User: The target is a GAF domain-containing protein from bacteria, and the binder is a nanobody.
Target sequence: MSIIDDFIGALELGQRSGAMTIEKTMDLILAKARRHTAAEAGSIFIVRPNADEPAELKACSLQNDRIQMNQETFSVPINKTSIAGYVAVTGEVVEVDDLYEISPNMPYSFNRSFDDRAGYRSKSMLAFPLKNYQGQVIGVVQLLNHINGVDELGTPTYEPFPFTFVDDMKSLISVLGAMVERTDLLFEIKKLRKEVEALRGIKA
Starting nanobody, the first template: EVKLVESGGGLVQPGGSLRLSCAASGSSVSNFYLGWYRQTPGKQRDLVADISPSGTTRYGDSVKGRFTISRDNTKNTVYLQMNSLKPEDTAVYYCYGVVLNLAEYWGQGTQVTVSS

The two are predicted to dock like this:
């Protein structure tokens, strides 16, 4: 069974039972992507447009096998100061063999401050845009630290993600994009219903 | 957009105490490393203290044993309790936050002056 067929089956079962929230679905998708790519960590970000302010990336799923992550969401600006921001701006897939060795000539950069404080080594990264059917970026998936073995102390050895994983992930990334688009549309419908109710005088 | 706003600075006599607060808005900071730096005129910002998302603390050598950093994620706030203040602690104190490989944030600073 392909990774996408297995995921679709789990999603259908969860939705039929009423046990699956969108947050759990995002977590499941990220966990499957990490398992396939042997990624120690990963994140899903959703683009949140603002009428009066610049759009931001909202962190909607965070997983790290080495660092405990709180499940509360946070938002960050979209710009070149992060790989996720760069992917959101350009719509390009980004693969980085070692985040500490990014050439200063590259259009993106990596901030080491968290790693320095946490005692964590962010090394390899693979980042994908999530696009709606019109080709607009609506989210970003990051995969961090491809594990290939352990050293003498039992510490994971990080290697570049094989770039064949870009092709392997195509179907899962496409499904994730569709799920995010559906979620955005449902949110807009809910918002518009409240506005219509308010205009009709149905207020508390 | 995340904004960090400091409060609690002021004038205090040597040996006195102050408590600084830094309130964050625009996002939850529960996944942030949060902390305090201080700067005297003409010098670089020095680490005073920081605190991990899980509550692990780190202090600059000159403040160990006198200052205590803490966080309250339900209030989106980090605190610095400063005891046994010395004239050498006089500086502008800046709140600082960092989240993953994504973003760094600085407050505008609050003045602390220790003098008789």
């Amino acid at each position: 069974m392909s990774i996408i067929d297995d995921f679709i089956g789990a999603l259908e079962l969860g939705q039929r039972s009423g046990a699956m929230t969108i947050e759990k679905t995002m977590d499941l998708i990220l966990a499957k992507a990490r398992r396939h790519t042997a990624a120690e960590a990963g994140s899903i970000f959703i683009v949140r447009p603002n009428a009066d302010e610049p759009a931001e990336l909202k962190a909607c799923s965070l997983q790290n096998d080495r660092i405990q992550m709180n499940q509360e969401t946070f938002s960050v600006p979209i710009n070149k100061t992060s790989i996720a921001g760069y992917v959101a701006v350009t719509g390009e897939v980004v693969e980085v063999d070692d985040l500490y060795e990014i050439s200063p000539n590259m259009p993106y950069s990596f901030n080491r401050s968290f790693d320095d404080r946490a005692g964590y080594r962010s090394k390899s990264m693979l980042a994908f845009p999530l696009k709606n059917y019109q080709g607009q970026v609506i989210g970003v998936v990051q995969l961090l630290n491809h594990i290939n073995g352990v050293d003498e102390l039992g510490t994971p050895t990080y290697e570049p993600f094989p770039f064949t994983f870009v092709d392997d992930m195509k179907s899962l990334i496409s499904v994730l994009g569709a799920m995010v688009e559906r979620t955005d549309l449902l949110f807009e419908i809910k918002k518009l219903r409240k506005e219509v109710e308010a205009l009709r005088g149905i207020k508390a | 957009e995340v904004k960090l706003v400091e409060s609690g600075g002021g004038l205090v006599q040597p040996g006195g105490s102050l408590r600084l607060s830094c309130a964050a808005s625009g996002s939850s900071v529960s996944n942030f490393y949060l902390g305090w730096y201080r700067q005297t005129p003409g010098k670089q910002r020095d680490l005073v203290a920081d605190i991990s998302p899980s509550g692990t603390t780190r202090y600059g050598d000159s403040v160990k044993g006198r200052f205590t950093i803490s966080r309250d994620n339900t209030k989106n706030t980090v605190y610095l309790q400063m005891n046994s203040l010395k004239p050498e602690d006089t500086a502008v104190y800046y709140c600082y936050g960092v989240v993953l490989n994504l973003a760094e944030y600085w407050g505008q600073g609050t003045q602390v002056t220790v003098s008789s």
Residues are numbered sequentially along each chain as shown.

Reply: One caution first: the structures and the effect of every mutation are computed, inferred from how a structure prediction model rates the interface, and none has been measured.

User: Start with F32Y in CDR1. On the template, the binder's Phe32 packs against the target's Phe74. How would F32Y change the interaction with the target?

Reply: It likely wouldn't change it; predicted binding is about the same, and the template stays as it was. Tyr32 is modelled only at the edge of contact with Ser75 and Val76. The ring is kept and a hydroxyl added, which may be why so little changes overall. Elsewhere, the binder's Glu1 gains packing on Pro77, while its Glu104 loses packing on Asn111.

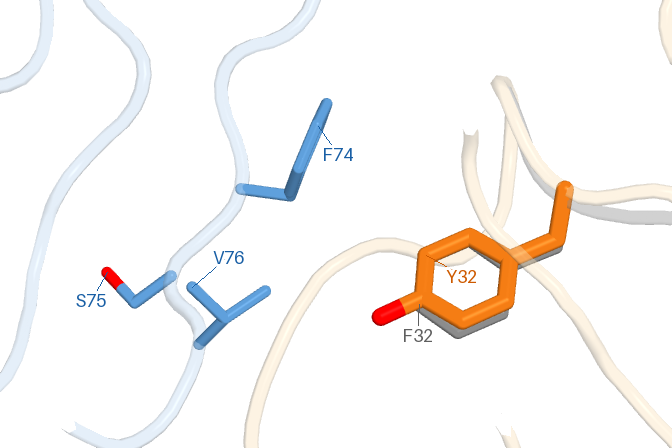
F32Y, with the old side chain in gray, the new one in orange and the target's Phe74, Ser75 and Val76 in blue. Only one of the repeated predictions is pictured each time, with dashes for its possible hydrogen bonds; the text goes by what most predictions agree on, which may be fewer bonds.

User: Next is S30D, also in CDR1. Ser30 makes a backbone hydrogen bond to the target's Asn70 and a hydrogen bond to its Glu72. Pick the right word for the S30D mutant's binding: stronger or weaker?

Reply: Weaker, by prediction, so Ser30 stays. Asp30 keeps the backbone hydrogen bond to Asn70 and packs on Glu72, but now two negative charges sit close together. That repulsion is the likely cost. The neighbouring Ser28 also loses its hydrogen bond to Glu72.

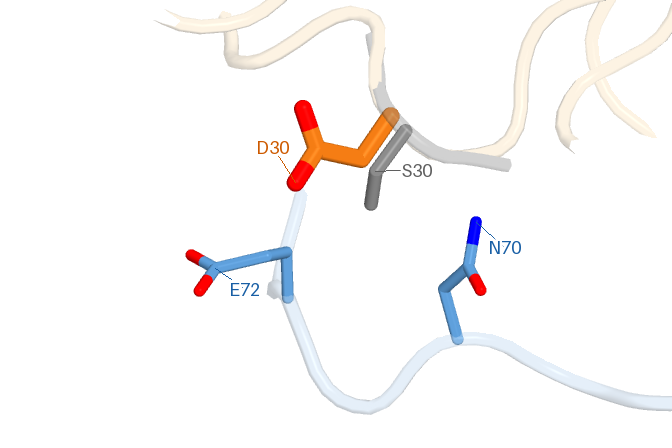
S30D beside the target's Asn70 and Glu72.

User: Now a double mutant in CDR1, S28Q with F32I. Ser28 hydrogen-bonds to the target's Glu72, and Phe32 packs on Phe74. What is the expected affinity change?

Reply: A large decrease, as predicted, and neither mutation is kept. The model settles on no reliable pose, so there are no new contacts to read. Ile32 lacks the aromatic ring that F32Y retained, which may matter, but the pair can't be separated.

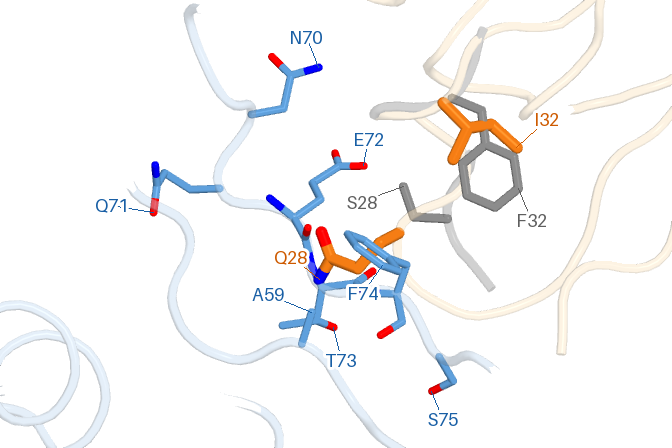
S28Q and F32I, laid onto the earlier design's pose, near the target's Glu72, Phe74 and Ser75.

User: What about S28T together with L102K? Ser28 has the same hydrogen bond to Glu72. Leu102, in CDR3, packs on the target's Phe45, Phe74 and Val76. How would this pair change the interaction?

Reply: It would weaken it badly, according to the prediction, and the template is unchanged. Again the binder isn't placed with any certainty. A plausible reason is that Lys102 brings a positive charge to a greasy patch, though S28T came along and its share is unknown.

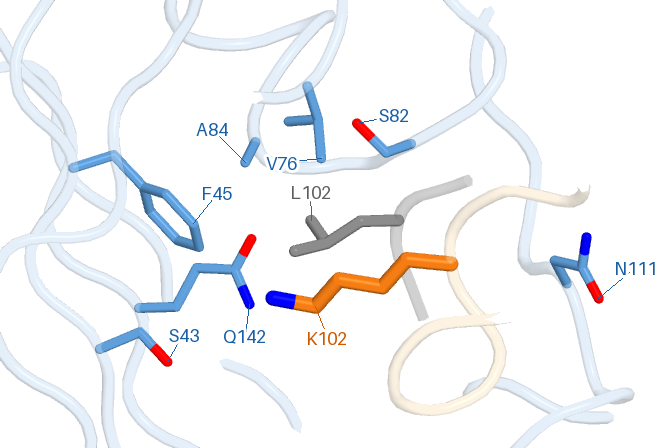
L102K, laid onto the earlier design's pose, near the target's Phe45, Val76 and Ala84.

User: Try S30Y with L100I. Ser30 has its two hydrogen bonds, to Asn70 and Glu72, and Leu100 in CDR3 packs on the target's Met69, Phe74 and Phe114. Is the mutant's binding stronger or weaker?

Reply: Much weaker, the model predicts, so both residues revert. The predicted pose can't be trusted, and it offers no contacts to explain the loss. Tyr30 is far bulkier than serine, while L100I is a modest change of shape, but this mutant can't say which one hurts.

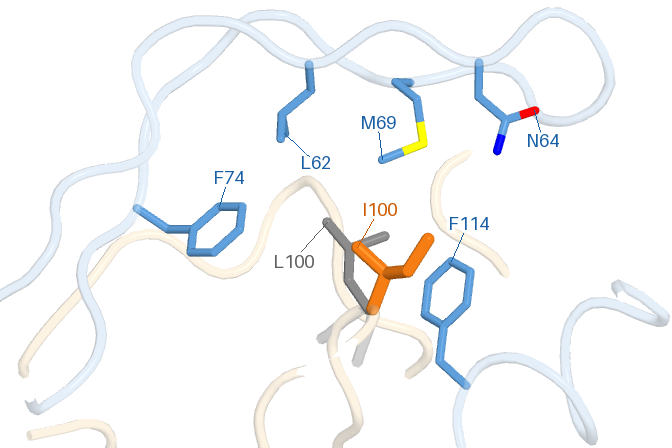
L100I near the target's Met69, Phe74 and Phe114.

User: Then N31S with V99L. Asn31 in CDR1 packs on the target's Asn70 and Phe74, and its side chain hydrogen-bonds to the backbone of Asn70. Val99 in CDR3 packs on Phe74. What affinity change is expected?

Reply: A large predicted decrease; the template keeps Asn31 and Val99. No dependable pose emerges here either. Ser31 is smaller than asparagine and may reach less of the target, but V99L could equally be responsible.

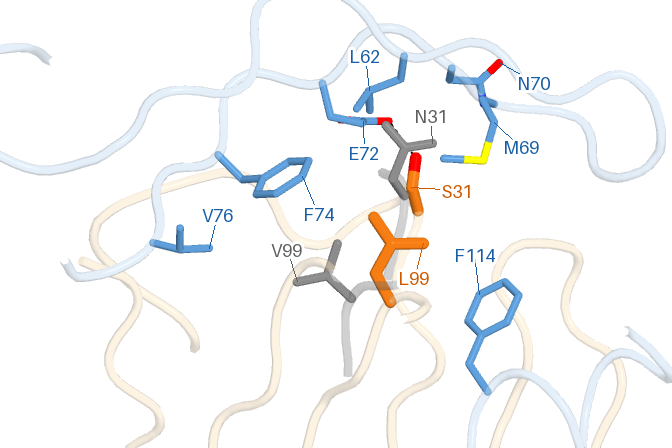
N31S and V99L near the target's Asn70 and Phe74.

User: A triple mutant: S30N, N31T and Y105S. Ser30 and Asn31 have the contacts already described, and Tyr105, in CDR3, only grazes the target's Ser75, Val76 and Pro77. How would the three change the interaction?

Reply: They would weaken it, by prediction, and none is carried forward. The whole pose shifts. Thr31 packs on Phe74 and hydrogen-bonds to the backbone of Ser75, but Asn30 and Ser105 hold no steady contact. Hydrogen bonds from the binder's Glu1, Ser27 and Ser28 also disappear. The lost polar contacts fit the result, without showing which mutation caused it.

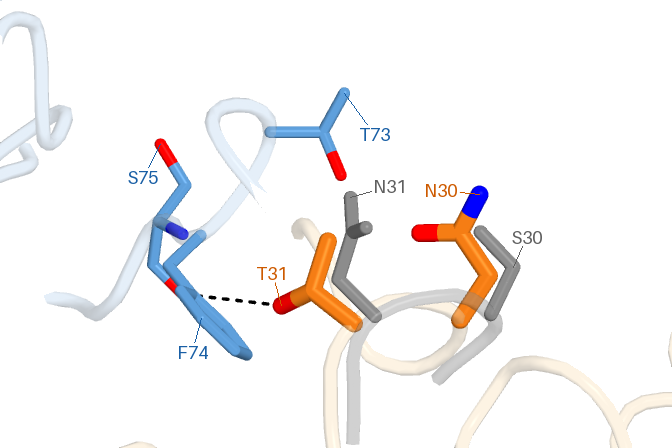
S30N and N31T, with the old binder laid onto the new pose, near the target's Thr73, Phe74 and Ser75.

User: N31M on its own, then. Asn31 still has its packing on Asn70 and Phe74 and its hydrogen bond to the backbone of Asn70. Stronger or weaker?

Reply: Weaker, in the prediction, so Asn31 remains. Met31 packs on Leu62, Asn70 and Phe74, so it gains greasy contact, but its side chain can't replace the hydrogen bond. That loss probably outweighs the gain. Ser30's backbone hydrogen bond to Asn70 goes too, as does Leu102's packing on Val76, and Glu1 ends up near the like-charged Glu53.

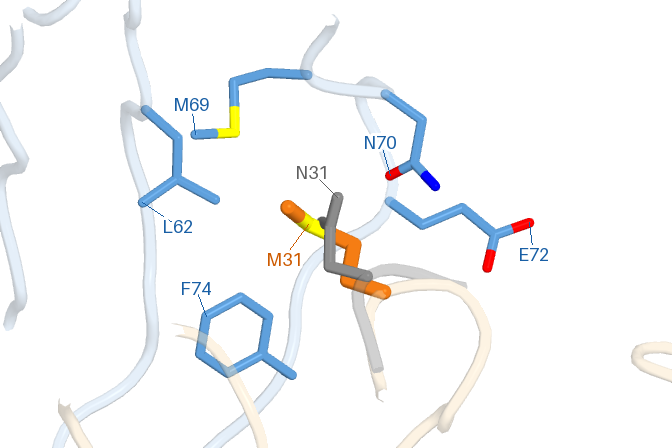
N31M near the target's Leu62, Asn70 and Phe74.

User: Another triple: S28G and Y33F in CDR1, with R58L in CDR2. Ser28 hydrogen-bonds to Glu72. Tyr33 packs on the target's Phe114, Arg117 and Ala118. Arg58 packs on Arg117 despite the matching charge. What is the expected affinity change?

Reply: A large decrease is predicted, and all three are dropped. Phe33 keeps every packing contact of Tyr33. Gly28, with no side chain to hydrogen-bond, only brushes Glu72, Thr73 and Phe74, and Leu58 scarcely meets Arg117. Glu1 and Ser27 lose their hydrogen bonds, and Ala103 its packing on Val76, while Leu100 gains packing on Phe45 and Leu62. The losses may lie around Gly28 or Leu58, but the mutant doesn't isolate them.

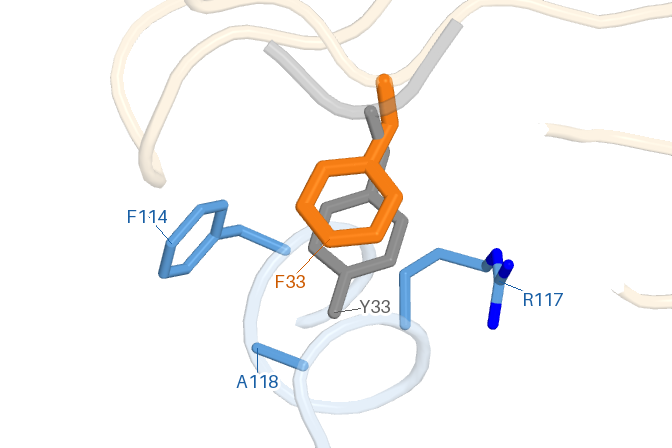
Y33F against the target's Phe114, Arg117 and Ala118.

User: Back to CDR3 with L102F alone. Leu102 packs on the target's Phe45, Phe74 and Val76. How would L102F change the interaction?

Reply: It would strengthen it, the prediction says, and Phe102 joins the template. Phe102 keeps those three contacts and adds Ala84 and Gln142. The likely reason is size: a larger nonpolar side chain covers more of this mostly greasy patch. Nearby, Asn101 gains a hydrogen bond to Gln142 and Ser30 packs on Glu72, while Ser28's hydrogen bond to Glu72 and Glu104's packing on Asn111 are lost.

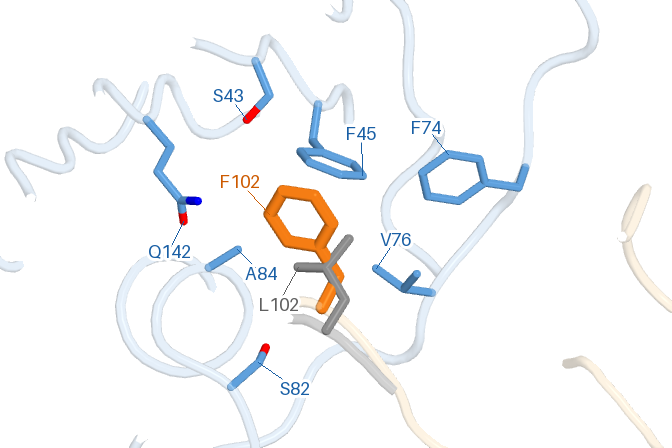
L102F near the target's Phe45, Phe74, Val76, Ala84 and Gln142.

User: On that new template, take S30R, L100V and Y105F together. Ser30 bonds to Asn70 and Glu72 and packs on Glu72, Leu100 packs on Met69 and Phe114, and Tyr105 only grazes Ser75, Val76 and Pro77. Is binding stronger or weaker?

Reply: Much weaker, as modelled, so the template with Phe102 stands. There is no firm pose to interpret. Arg30 has the opposite charge to Glu72, yet that doesn't rescue the mutant. Val100 is smaller than leucine and may fill less space, but the contacts leave the cause open.

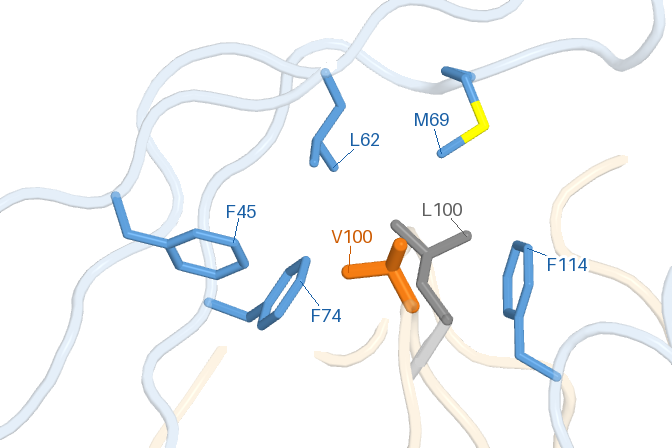
L100V near the target's Met69, Phe74 and Phe114.

User: Now Y33F with Y96N. Tyr33 packs on Phe114, Arg117 and Ala118. Tyr96, in CDR3, hydrogen-bonds to the target's Ser113 and packs on Arg117. What affinity change is expected?

Reply: An increase, by prediction, and both mutations enter the template. Phe33 holds the same three contacts, and Asn96 hydrogen-bonds to Arg117. Around them, Val98 now packs on Arg117 and Glu104 forms a salt bridge with it. Asp50 gives up its own salt bridge to Arg117, and Arg58 no longer crowds it with like charge. The new polar and charged partners for Arg117 may explain the gain, though credit can't be divided between the two mutations.

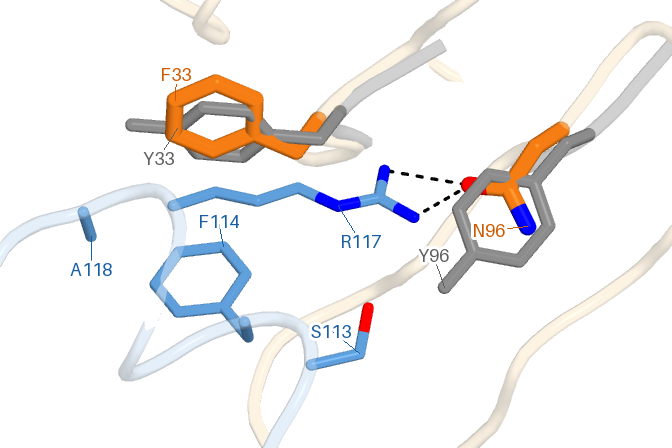
Y33F and Y96N near the target's Ser113, Phe114, Arg117 and Ala118.

User: Next, N101H and E104D, both in CDR3. Asn101 packs on the target's Phe110 and hydrogen-bonds to Gln142. Glu104 hydrogen-bonds to Asn111 and Ser113 and has the salt bridge to Arg117. How would the pair change the interaction?

Reply: It likely wouldn't change it; the prediction is about level, and the template keeps Asn101 and Glu104. His101 retains both contacts and adds a backbone-to-backbone hydrogen bond with Asn111. Asp104 keeps all of Glu104's contacts, as its matching charge would suggest. Phe102 gains contacts with Ser82 and Asn111, but Leu100 loses its packing on Met69 and Phe114, and Tyr37 its packing on Arg117.

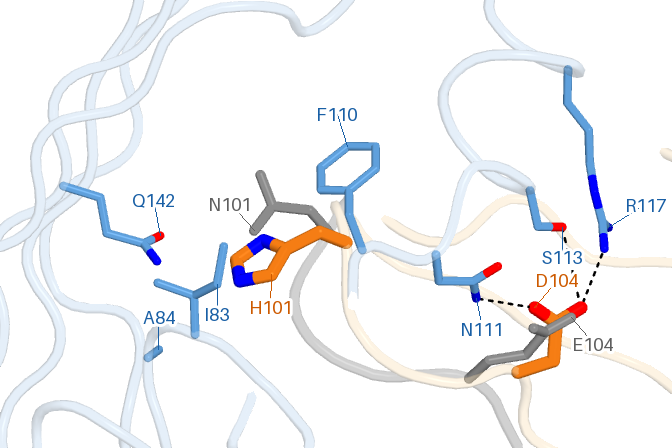
N101H and E104D near the target's Phe110, Asn111, Ser113, Arg117 and Gln142.

User: Return to CDR1 for S30T, a small change. Ser30 hydrogen-bonds to Glu72, makes its backbone hydrogen bond to Asn70, and packs on Glu72. Stronger or weaker?

Reply: Weaker, the model predicts, and Ser30 stays. Thr30 packs on both Asn70 and Glu72, but neither hydrogen bond survives. Even one extra methyl group seems to disturb this tight spot. Leu100 gains packing on Phe74, and Ala103 loses its packing on Val76.

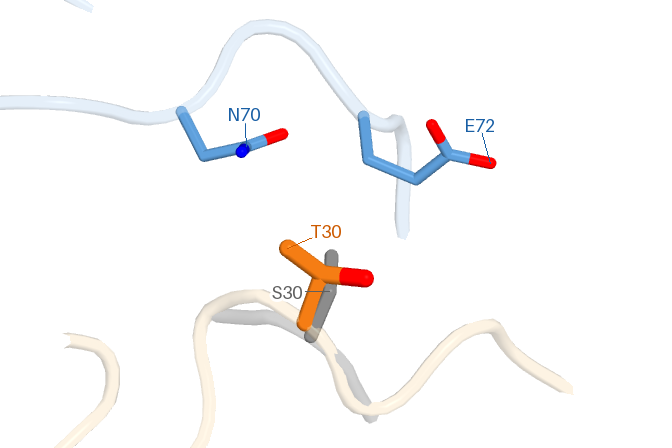
S30T beside the target's Asn70 and Glu72.

User: Then R58K in CDR2 with L100I and Y105V in CDR3. Arg58 just grazes the target's Asp116 and Arg117, Leu100 packs on Met69 and Phe114, and Tyr105 lightly touches Ser75, Val76 and Pro77. What is the expected affinity change?

Reply: An increase is predicted, and all three join the template. Ile100 packs on Phe114 and Tyr120, while Lys58 and Val105 make no lasting contact. Asp50 regains its salt bridge to Arg117, and Ser27 packs on Ser75. Against that, Tyr37 loses its contacts with Arg117, and Phe102 its packing on Phe74. The restored salt bridge may help, but no single mutation can claim the gain.

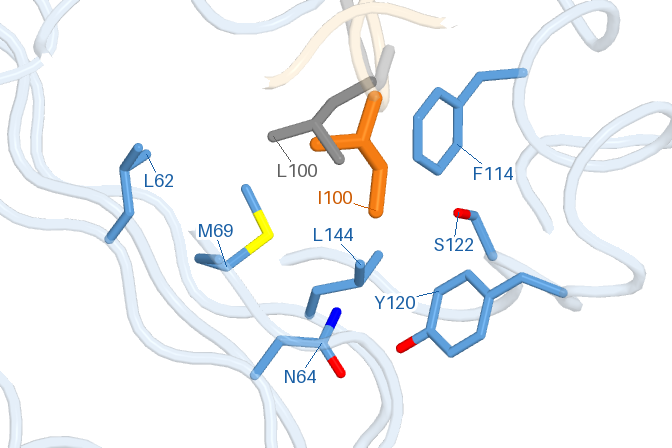
L100I near the target's Met69, Phe114 and Tyr120.

User: L34M in CDR1 now. Leu34 barely reaches the target's Arg117. How would it change the interaction?

Reply: It likely wouldn't change it, by prediction, so Leu34 stays in the template. Met34 sits just as lightly against Arg117, and swapping one nonpolar side chain for another of similar size should matter little here. Phe33 does gain a backbone hydrogen bond to Arg117, without a clear benefit.

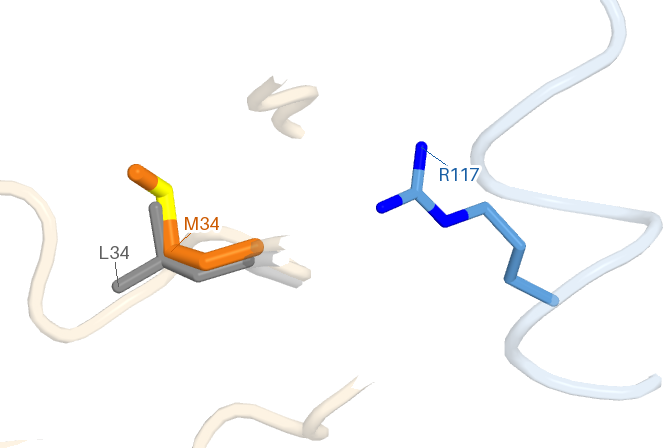
L34M near the target's Arg117.

User: And F102D? On the current template Phe102 packs on the target's Phe45, Val76, Ser82 and Ala84. Stronger or weaker binding?

Reply: Much weaker, as predicted, and Phe102 is kept. Asp102 packs only on Val76. A small, charged side chain is probably a poor match for a patch that a large nonpolar ring had covered. The neighbours suffer too: Ile100 loses Tyr120, and Asn101 loses its packing on Phe110 and its hydrogen bond to Ser122.

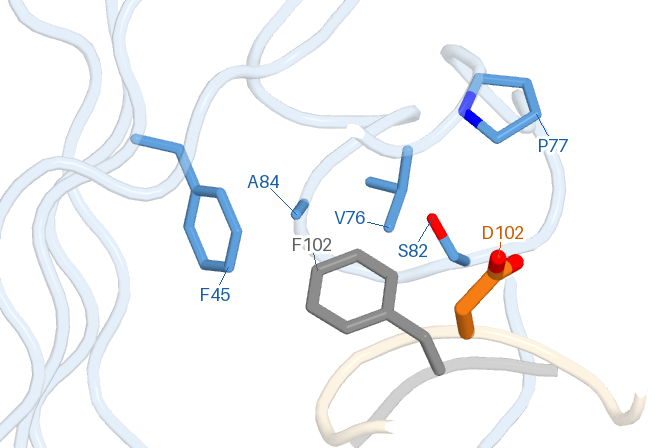
F102D near the target's Phe45, Val76, Ser82 and Ala84.

User: Which design is the overall best, then?

Reply: The template as it now stands, carrying Y33F, R58K, Y96N, L100I, L102F and Y105V. It is predicted to bind far better than the starting nanobody, and its modelled interface is a confident one.
Final nanobody: EVKLVESGGGLVQPGGSLRLSCAASGSSVSNFFLGWYRQTPGKQRDLVADISPSGTTKYGDSVKGRFTISRDNTKNTVYLQMNSLKPEDTAVYYCNGVVINFAEVWGQGTQVTVSS

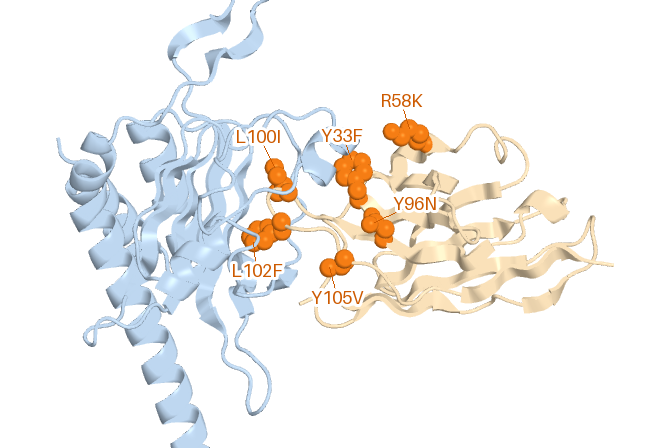
The whole final complex, with the target in pale blue, the binder in pale orange and the side chains that differ from the start as orange spheres.

User: What does this target want from a binder?

Reply: The predictions favor a large nonpolar side chain at binder position 102, facing Phe45, Val76 and Ala84. Phenylalanine improves on leucine there, aspartate is very costly, and lysine appears only in a failed pair.

In CDR1, they favor keeping Ser30 and Asn31, small and polar, against Asn70 and Glu72. Aspartate or threonine at 30 and methionine at 31 each weaken predicted binding alone, and the other replacements there all came in losing combinations. Avoid added negative charge near Glu72, but don't assume a positive one will help. Position 32 accepts phenylalanine or tyrosine. Ser28 looks worth keeping, though its replacements were never tested alone.

Around Arg117, the favored set is an aromatic at 33, acids at 50 and 104, and asparagine at 96. The evidence is softer here: Asp50 was never varied, E104D was tested only with N101H, and Y96N only with Y33F. Position 100 is unsettled, since isoleucine appears in both a losing and a winning combination.

The broad lesson is to fill the greasy patch, give Arg117 negative or polar partners, and leave the snug hydrogen-bonding residues of CDR1 alone.